Binder design against the abasic site processing protein of Gemmata

The target is the abasic site processing protein from Gemmata, possibly a single domain of it: MIPHWNTNPKHTGFVNARAETAPEKPAFRDPFRYRRCLVPATGFFEWRTAGKKKHPYFFRRKGGGGLTYAGIWDRWDGPAGPVETVAVLTVPANQLVKPLHERMAAILPEEHFAAWLDPKETRSANLLPLLAPYPAEQMEVWPVIPTAGTRGLVHDAIVPT

The starting design is a 63-residue minibinder: MPEPPELVRPYSPEREARVRIVAEHYRAAGFRAELSEDEKELRARIFDEDDDGYEIGSITLRR

Co-folded model of the target and the binder:
Amino acid sequence: MIPHWNTNPKHTGFVNARAETAPEKPAFRDPFRYRRCLVPATGFFEWRTAGKKKHPYFFRRKGGGGLTYAGIWDRWDGPAGPVETVAVLTVPANQLVKPLHERMAAILPEEHFAAWLDPKETRSANLLPLLAPYPAEQMEVWPVIPTAGTRGLVHDAIVPT
Amino acid sequence: MPEPPELVRPYSPEREARVRIVAEHYRAAGFRAELSEDEKELRARIFDEDDDGYEIGSITLRR
Repeated sequence: MIPHWNTNPKHTGFVNARAETAPEKPAFRDPFRYRRCLVPATGFFEWRTAGKKKHPYFFRRKGGGGLTYAGIWDRWDGPAGPVETVAVLTVPANQLVKPLHERMAAILPEEHFAAWLDPKETRSANLLPLLAPYPAEQMEVWPVIPTAGTRGLVHDAIVPT
Repeated sequence: MPEPPELVRPYSPEREARVRIVAEHYRAAGFRAELSEDEKELRARIFDEDDDGYEIGSITLRR
């Protein structure tokens, strides 16, 4: 697991990577094979477009307890010290998210944590099945009233997506 | 397409140097990185050219 990406001063990059292609993309191939991580989150925002306006909705695990995203990371040296990046893998949206977006973060159930983090496993054929879209029936969603804080606070919820 | 993540940090020269390194790393891997700057912020946007050119994330340093 990458240590506390949201408080690490070396974290400089944060992107999405489609799970279906990440094993083959040059930026993600080696991180997918060798540098997988868990990215904890309390939930995430998604926006529904209605005409010219976007309406934010907050998604989380039913009953609380948080979500864990499947991530990959990379690190290299730079003149200002080490530089780290994290990518959150995305998959097709489950039925709860789909009305807002076609993609969602790959959320790992706890029984998949050990397999996702296994340093001896490097083959995408054994890793990709761990990334099935999270069951919609285990999630909940509600609309959020747009405020100045809503837009910037997506990152303050320690949610990388 | 889903909204790409945005990493927001306070500006500093050290953070700018790191952001430029991240941009070069992604460019070397075949992605496009666009930097823009005004009096309020420096922003690096990363695009996946192979997947219809969509934005996969951004880093914003706010002054």

Every structure and every change in binding described here is a computed prediction, not a measurement.

Trial 1. Problem: The starting design is our reference, the best design so far, until a variant replaces it. Its loop residue Asp48 forms a salt bridge with target Lys25. If we mutate aspartate 48 to valine, would the binder lose grip on the target? Solution: Yes, its grip is predicted to loosen, so Asp48 stays. The variant has no reliable pose. Valine cannot pair with a positive charge, which probably explains the loss.

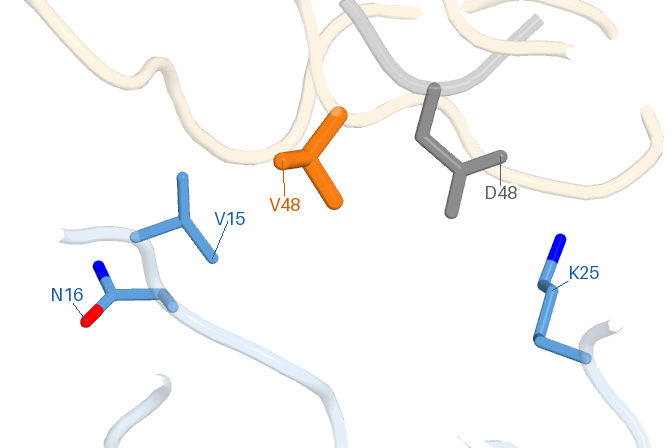
Aspartate 48 to valine, overlaid on the reference pose near target Val15, Asn16 and Lys25, with the old side chain gray, the new one orange and target residues blue. The close-ups each come from a single predicted structure, whose polar contacts are dashed; a bond that most other predictions lack is treated as absent in the text.

Trial 2. Problem: The binder's Met1 rests against target Arg18, and its backbone hydrogen-bonds to target His101. Is mutating methionine 1 to tyrosine likely to strengthen binding? Solution: No, it is predicted to be neutral, and we keep the reference. Tyr1 retains the hydrogen bond and lies against target His101 and Arg103, while binder Pro2 reaches target Met104. A backbone bond needs no particular side chain, which may explain the tolerance.

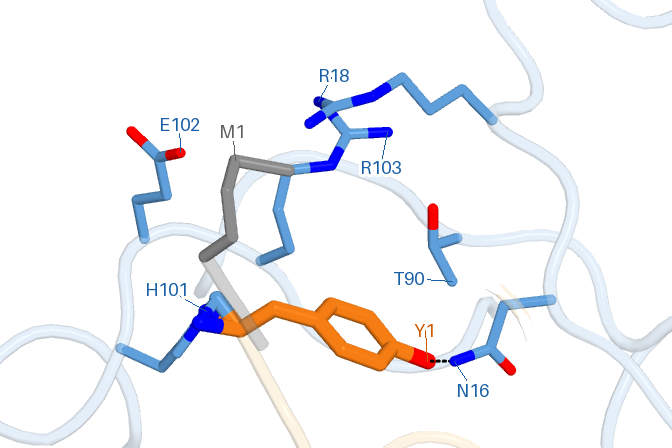
Methionine 1 to tyrosine, with target Arg18, His101 and Arg103.

Trial 3. Problem: Tyr26, in the binder's first helix, contacts target Val15, Ala27 and Phe28. Can you tell me whether binding gets worse or better with tyrosine 26 to threonine? Solution: Worse, by prediction, so Tyr26 remains. The variant cannot be placed with confidence. Threonine is probably too short to cover this hydrophobic patch, and its branched side chain is also less suited to a helix.

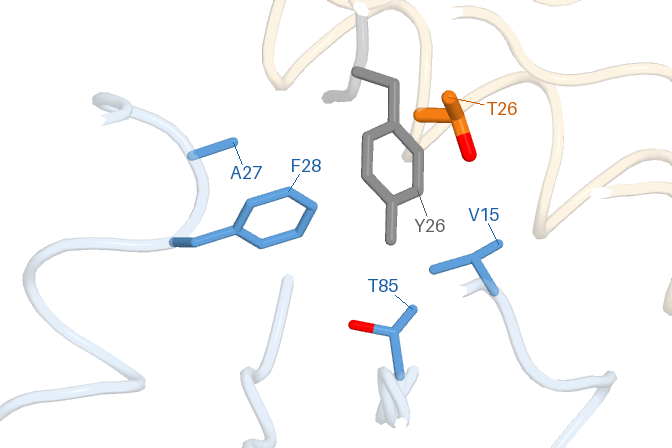
Tyrosine 26 to threonine, with target Val15, Ala27 and Phe28.

Trial 4. Problem: In the binder's first strand, Glu6 touches target His155 and Arg9 grazes target Trp5, Asn6 and His11. The binder's loop residue Phe31 sits on target Ala27 and Phe28. Do glutamate 6 to glutamine, arginine 9 to lysine and phenylalanine 31 to alanine together improve recognition of the target? Solution: No, predicted recognition worsens, and none is kept. The pose becomes uncertain. Losing the ring at 31 could leave a hydrophobic gap, but we cannot separate that from the other mutations.

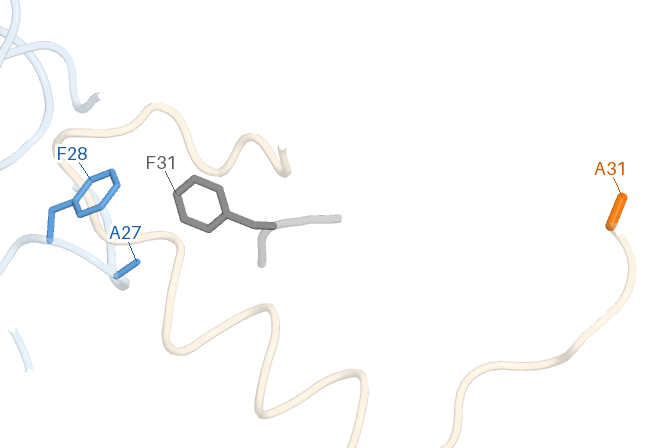
Phenylalanine 31 to alanine, overlaid on the reference pose, with target Ala27 and Phe28.

Trial 5. Problem: His25, in the binder's first helix, leans on target Trp76. With histidine 25 mutated to arginine, would the binder lose grip? Solution: No, its grip is expected to tighten, and this becomes the reference. Arg25 lies against the same tryptophan, so the contacts alone do not explain the gain. A long side chain with a polar tip may suit a site where the ring has target Asp74 nearby.

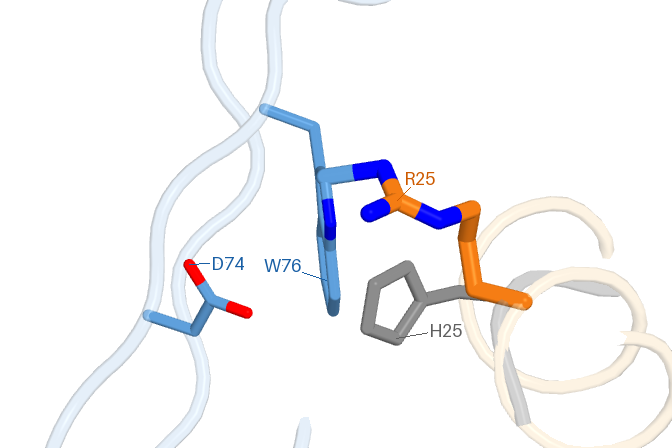
Histidine 25 to arginine, with target Asp74 and Trp76.

Trial 6. Problem: Ile59, in the binder's fourth strand, nestles against target Thr12 and Gly13. Is isoleucine 59 to glycine likely to strengthen binding? Solution: No, it is predicted to weaken it greatly, so Ile59 stays. No dependable pose emerges. Glycine removes the hydrophobic side chain and makes a strand more flexible, so both the contact and the fold beneath it may suffer.

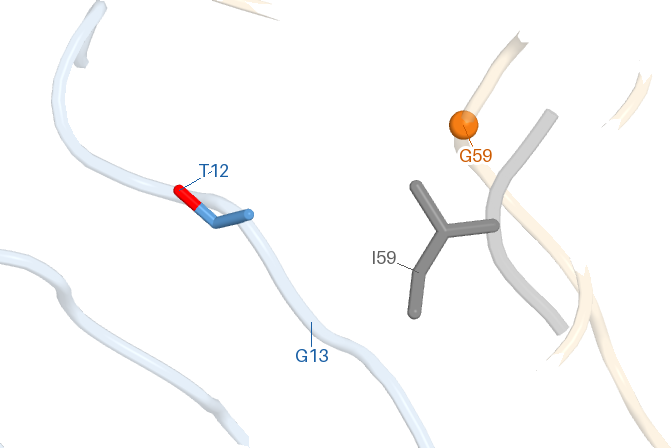
Isoleucine 59 to glycine, overlaid on the reference pose, with target Thr12 and Gly13.

Trial 7. Problem: The binder's Arg25 rests on target Trp76. Does binding get worse or better with arginine 25 to phenylalanine? Solution: Worse, the prediction says, and we retain arginine. The variant's position on the target is unresolved. Pairing two aromatic rings sounds attractive, but this site may prefer a side chain with a polar end, which histidine and arginine both have.

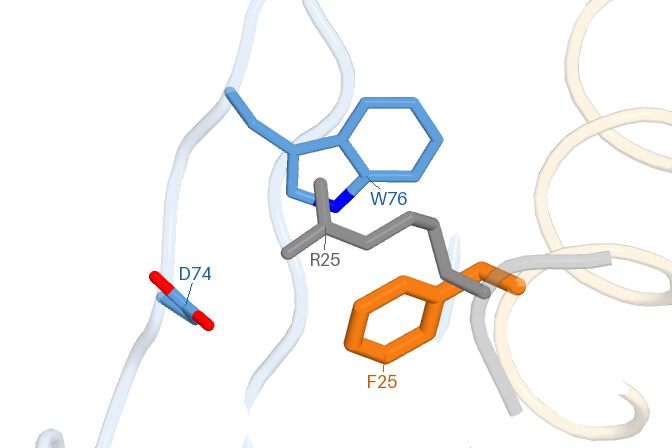
Arginine 25 to phenylalanine, with target Asp74 and Trp76.

Trial 8. Problem: The binder's loop residue Phe31 covers target Ala27 and Phe28. Does phenylalanine 31 to leucine confer improved recognition? Solution: Yes, predicted recognition improves greatly, giving us a new reference. Leu31 touches target Ala27. Binder Leu7, Ala29 and Ile46 pick up target Asn6, Pro26 and Val15, respectively, while binder Tyr26 leaves target Ala27 and Phe28, and binder Pro2 leaves target His101. With gains and losses mixed, the cause is uncertain, but a smaller, still hydrophobic side chain may let the surfaces settle together better.

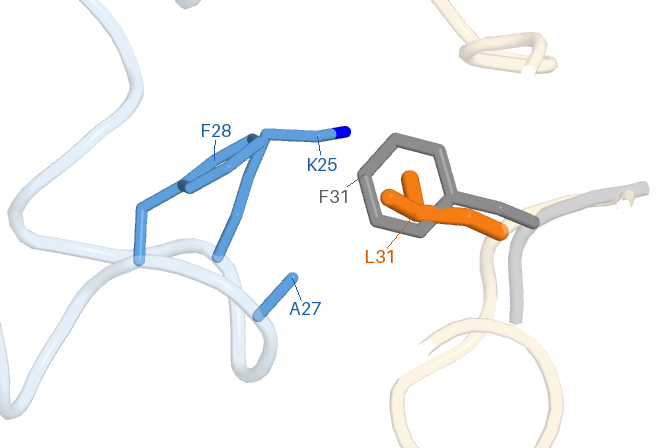
Phenylalanine 31 to leucine, with target Lys25, Ala27 and Phe28.

Trial 9. Problem: Leu7, in the binder's first strand, contacts target Asn6, His11, Thr12 and Gly13. If we mutate leucine 7 to proline, would the binder lose grip? Solution: Yes, its modelled grip loosens, so Leu7 stays. The pose shifts, and Pro7 makes no lasting contact. Binder Ser58 gains a backbone hydrogen bond with target Phe14, but binder Met1 loses target His101 and Arg103, and binder Pro5 loses Phe14. Proline probably both distorts the strand and fails to fill leucine's space.

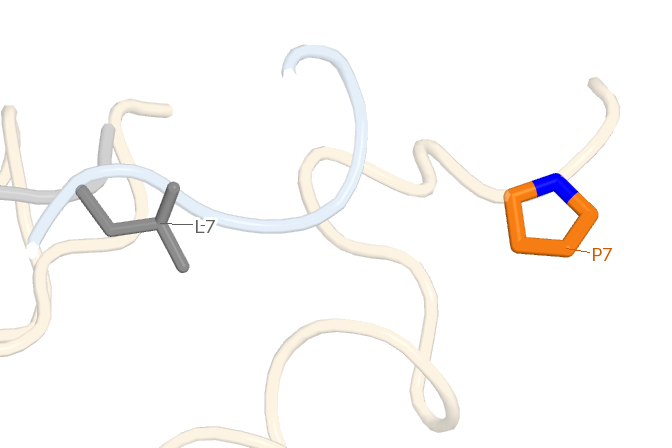
Leucine 7 to proline, with the reference overlaid on the variant's pose and no target residue near enough to draw.

Trial 10. Problem: The binder's loop residue Pro4 brushes target Asn16. In its first helix, Val22 contacts target Thr12 and Thr85, and Arg25 contacts target Trp76. Are proline 4 to histidine, valine 22 to arginine and arginine 25 to asparagine together likely to strengthen binding? Solution: No, predicted binding is far weaker, and all are discarded. No trustworthy pose is found. Forcing a long, charged arginine into valine's space is a plausible cause, though this trial cannot single it out.

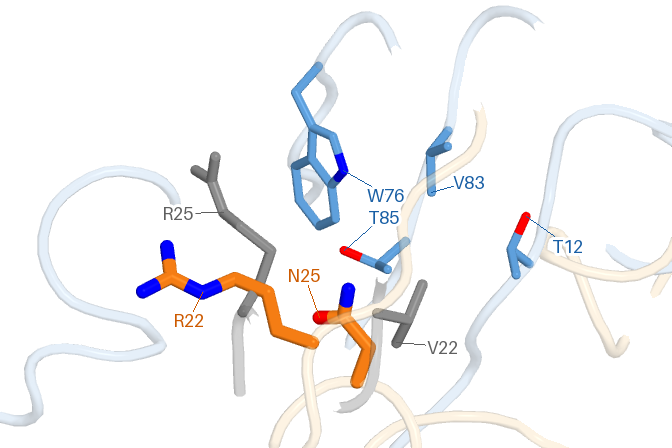
Valine 22 to arginine and arginine 25 to asparagine, overlaid on the reference pose, with target Thr12, Trp76, Val83 and Thr85.

Trial 11. Problem: Pro2, in the binder's opening loop, touches target Arg103. Can you tell me whether binding gets worse or better with proline 2 to leucine? Solution: Neither, by prediction, and the reference stands. Leu2 contacts target His101 and hydrogen-bonds through its backbone to target Glu46, while binder Met1 loses target Arg103 and binder Leu7 loses target Asn6. The gains and losses seem to cancel.

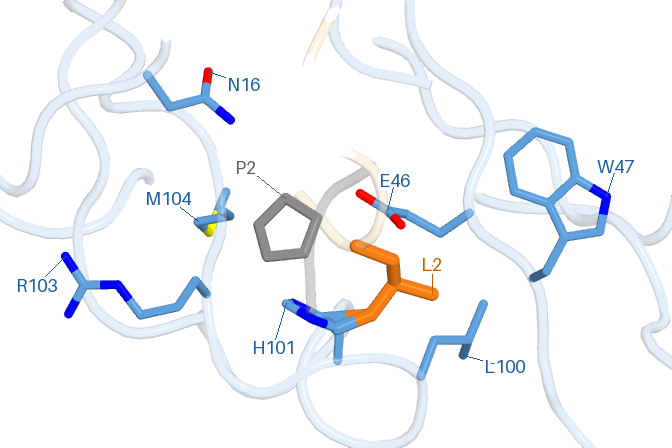
Proline 2 to leucine, with target Glu46, His101 and Arg103.

Trial 12. Problem: The binder's loop residue Asp51 lies against target Arg18 and forms a salt bridge with it. Does aspartate 51 to glutamine improve recognition? Solution: No, predicted recognition is about the same, so we keep aspartate. Gln51 still touches target Arg18 and hydrogen-bonds to the backbone of target Asn16, perhaps compensating for the lost charge. Elsewhere, binder Met1 loses target Arg103, and binder Leu7 and Arg9 lose contacts with target Asn6.

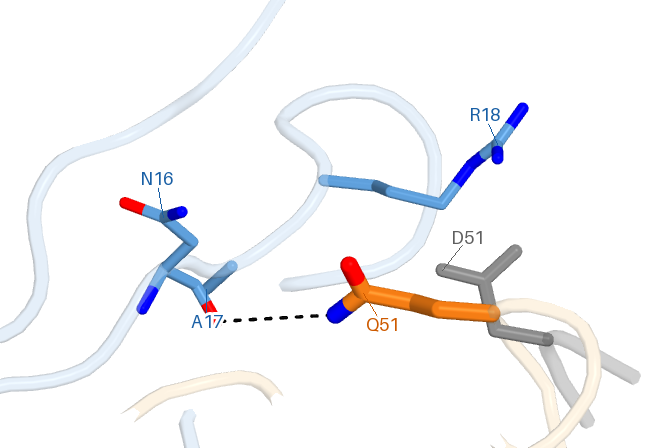
Aspartate 51 to glutamine, with target Asn16, Ala17 and Arg18.

Trial 13. Problem: The binder's helical Arg25 still lies on target Trp76. With arginine 25 to asparagine alone, would the binder lose grip? Solution: No, its computed grip stays about the same, and Arg25 remains. Asn25 touches the tryptophan, and binder Val22 and Tyr26 now do too, perhaps making up for the shorter side chain. Positive charge therefore seems optional here, and the loss in trial 10 probably involves the mutations at 4 or 22.

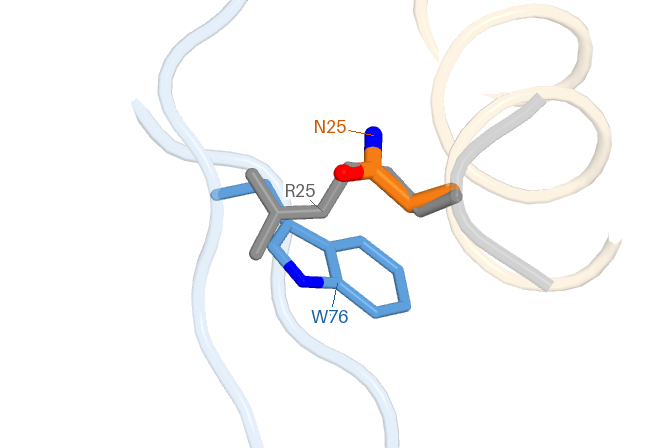
Arginine 25 to asparagine, with target Trp76.

Trial 14. Problem: The binder's strand residue Ile59 sits against target Gly13. Is isoleucine 59 to threonine likely to strengthen binding? Solution: No, it is expected to weaken it severely, and we keep isoleucine. The variant has no well-defined pose. Threonine is branched like isoleucine and suits strands, so backbone flexibility cannot readily explain both this result and glycine's. The shared loss is hydrophobic bulk.

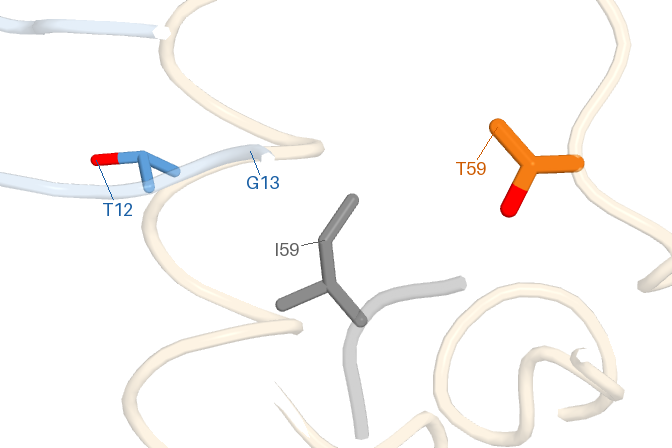
Isoleucine 59 to threonine, overlaid on the reference pose, with target Thr12 and Gly13.

Trial 15. Problem: The binder's loop residue Asp50 forms a salt bridge with target Lys25. Does binding get worse or better with aspartate 50 to histidine? Solution: Most likely neither, according to the prediction, so the reference is unchanged. His50 only skims the lysine. Binder Tyr26 regains target Ala27, and binder Ile21 loses target Pro79. Binder Asp48 is still available to pair with Lys25, which may make the charge at 50 dispensable.

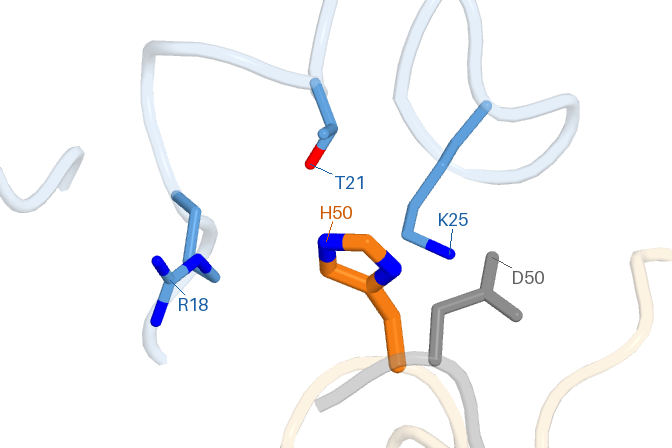
Aspartate 50 to histidine, with target Arg18, Thr21 and Lys25.

Trial 16. Problem: The binder's Met1 touches target Arg103 and makes a backbone hydrogen bond to target His101. In the first helix, binder Arg18 contacts target Thr12, Ala80 and Val83 and hydrogen-bonds to the Ala80 backbone, while binder Ile21 touches target Pro79. Do methionine 1 to glutamine, arginine 18 to asparagine and isoleucine 21 to alanine together improve recognition? Solution: Yes, predicted recognition improves, and all three enter the reference. The new residues keep the old contacts except those to Arg103 and Thr12. Binder Ala17 gains target Pro79, binder Val22 gains target Trp76, and binder Arg25 forms a salt bridge with target Asp74. Shorter side chains may let the helix sit closer, but no single mutation can take the credit.

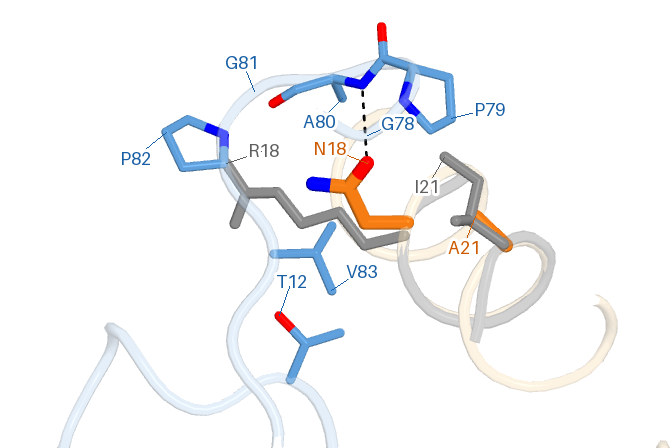
Arginine 18 to asparagine and isoleucine 21 to alanine, with target Thr12, Pro79, Ala80 and Val83.

Trial 17. Problem: The binder's loop residue Glu3 lies on target Trp47 and forms a salt bridge with target Arg151. If we mutate glutamate 3 to arginine, would the binder lose grip? Solution: No, its predicted grip is about the same, and Glu3 stays. Arg3 gives up the salt bridge but still rests on the tryptophan. That contact, open to either long side chain, may matter more than the charge.

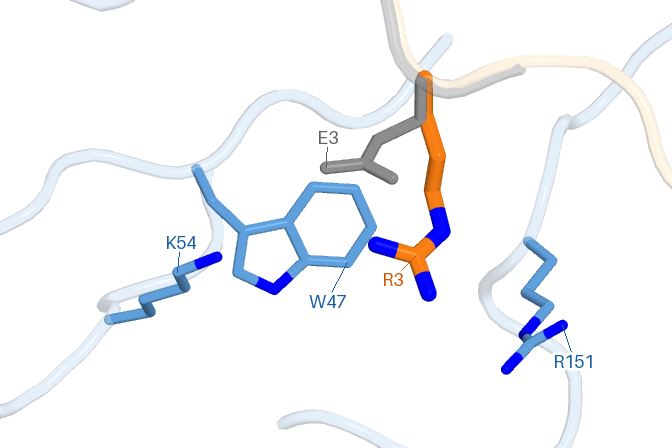
Glutamate 3 to arginine, with target Trp47, Lys54 and Arg151.

Trial 18. Problem: Gly57, in the binder's fourth strand, makes only glancing contact with target Phe14 and Val15. Is glycine 57 to alanine likely to strengthen binding? Solution: No, predicted binding is much weaker, so glycine stays. Ala57 presses on target Val15 and the pose shifts. Binder Tyr26 gains target Ala27, but binder Gln1, Glu3 and Pro5 lose target His101, Trp47 and Phe14, respectively. Even a methyl group appears to wedge the partners apart here.

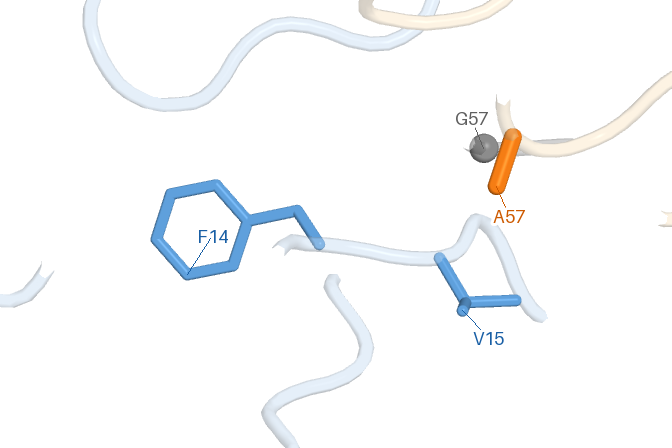
Glycine 57 to alanine, with target Phe14 and Val15.

The best design overall comes from trial 16 and carries Gln1, Asn18, Ala21, Arg25 and Leu31. It is predicted to bind far better than the start, with a confidently modelled interface.

Its sequence is: QPEPPELVRPYSPEREANVRAVAERYRAAGLRAELSEDEKELRARIFDEDDDGYEIGSITLRR

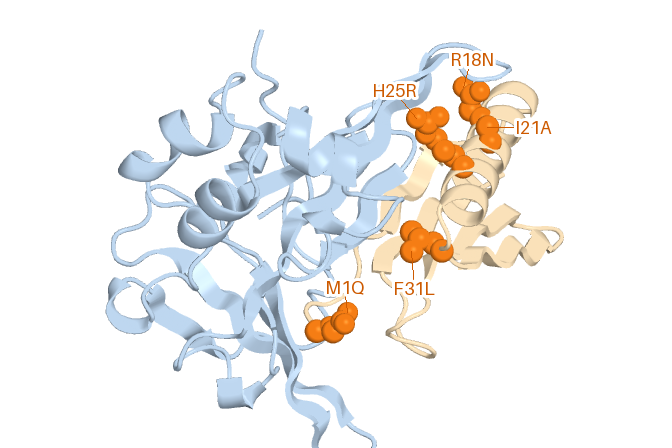
The final complex, with the target pale blue, the binder pale orange and the side chains that differ from the start as orange spheres.

What does this target want from a binder? Above all, the predictions favor a close hydrophobic fit along target Thr12 to Asn16. On the binder, that means Leu7 and Ile59 by target Gly13, bulky Tyr26 by target Val15, and no side chain at 57. Binder Ile56 adds a backbone hydrogen bond with target Asn16. Against target Ala27 and Phe28, leucine at 31 is strongly favored over phenylalanine.

Along the binder's first helix, the predictions favor a polar side chain such as arginine at 25, beside target Trp76 and Asp74, with valine retained at 22. Asn18 and Ala21 suit the target's Pro79 to Val83 stretch, though they were tried only together with Gln1. Among the binder's acidic residues, Asp48 facing target Lys25 appears worth keeping, while positions 3, 50 and 51 each tolerate a change of charge. Positions 1 and 2 also look permissive.

The predictions argue against shrinking binder residues 26 or 59, enlarging 57, or placing proline at 7, phenylalanine at 25 or valine at 48.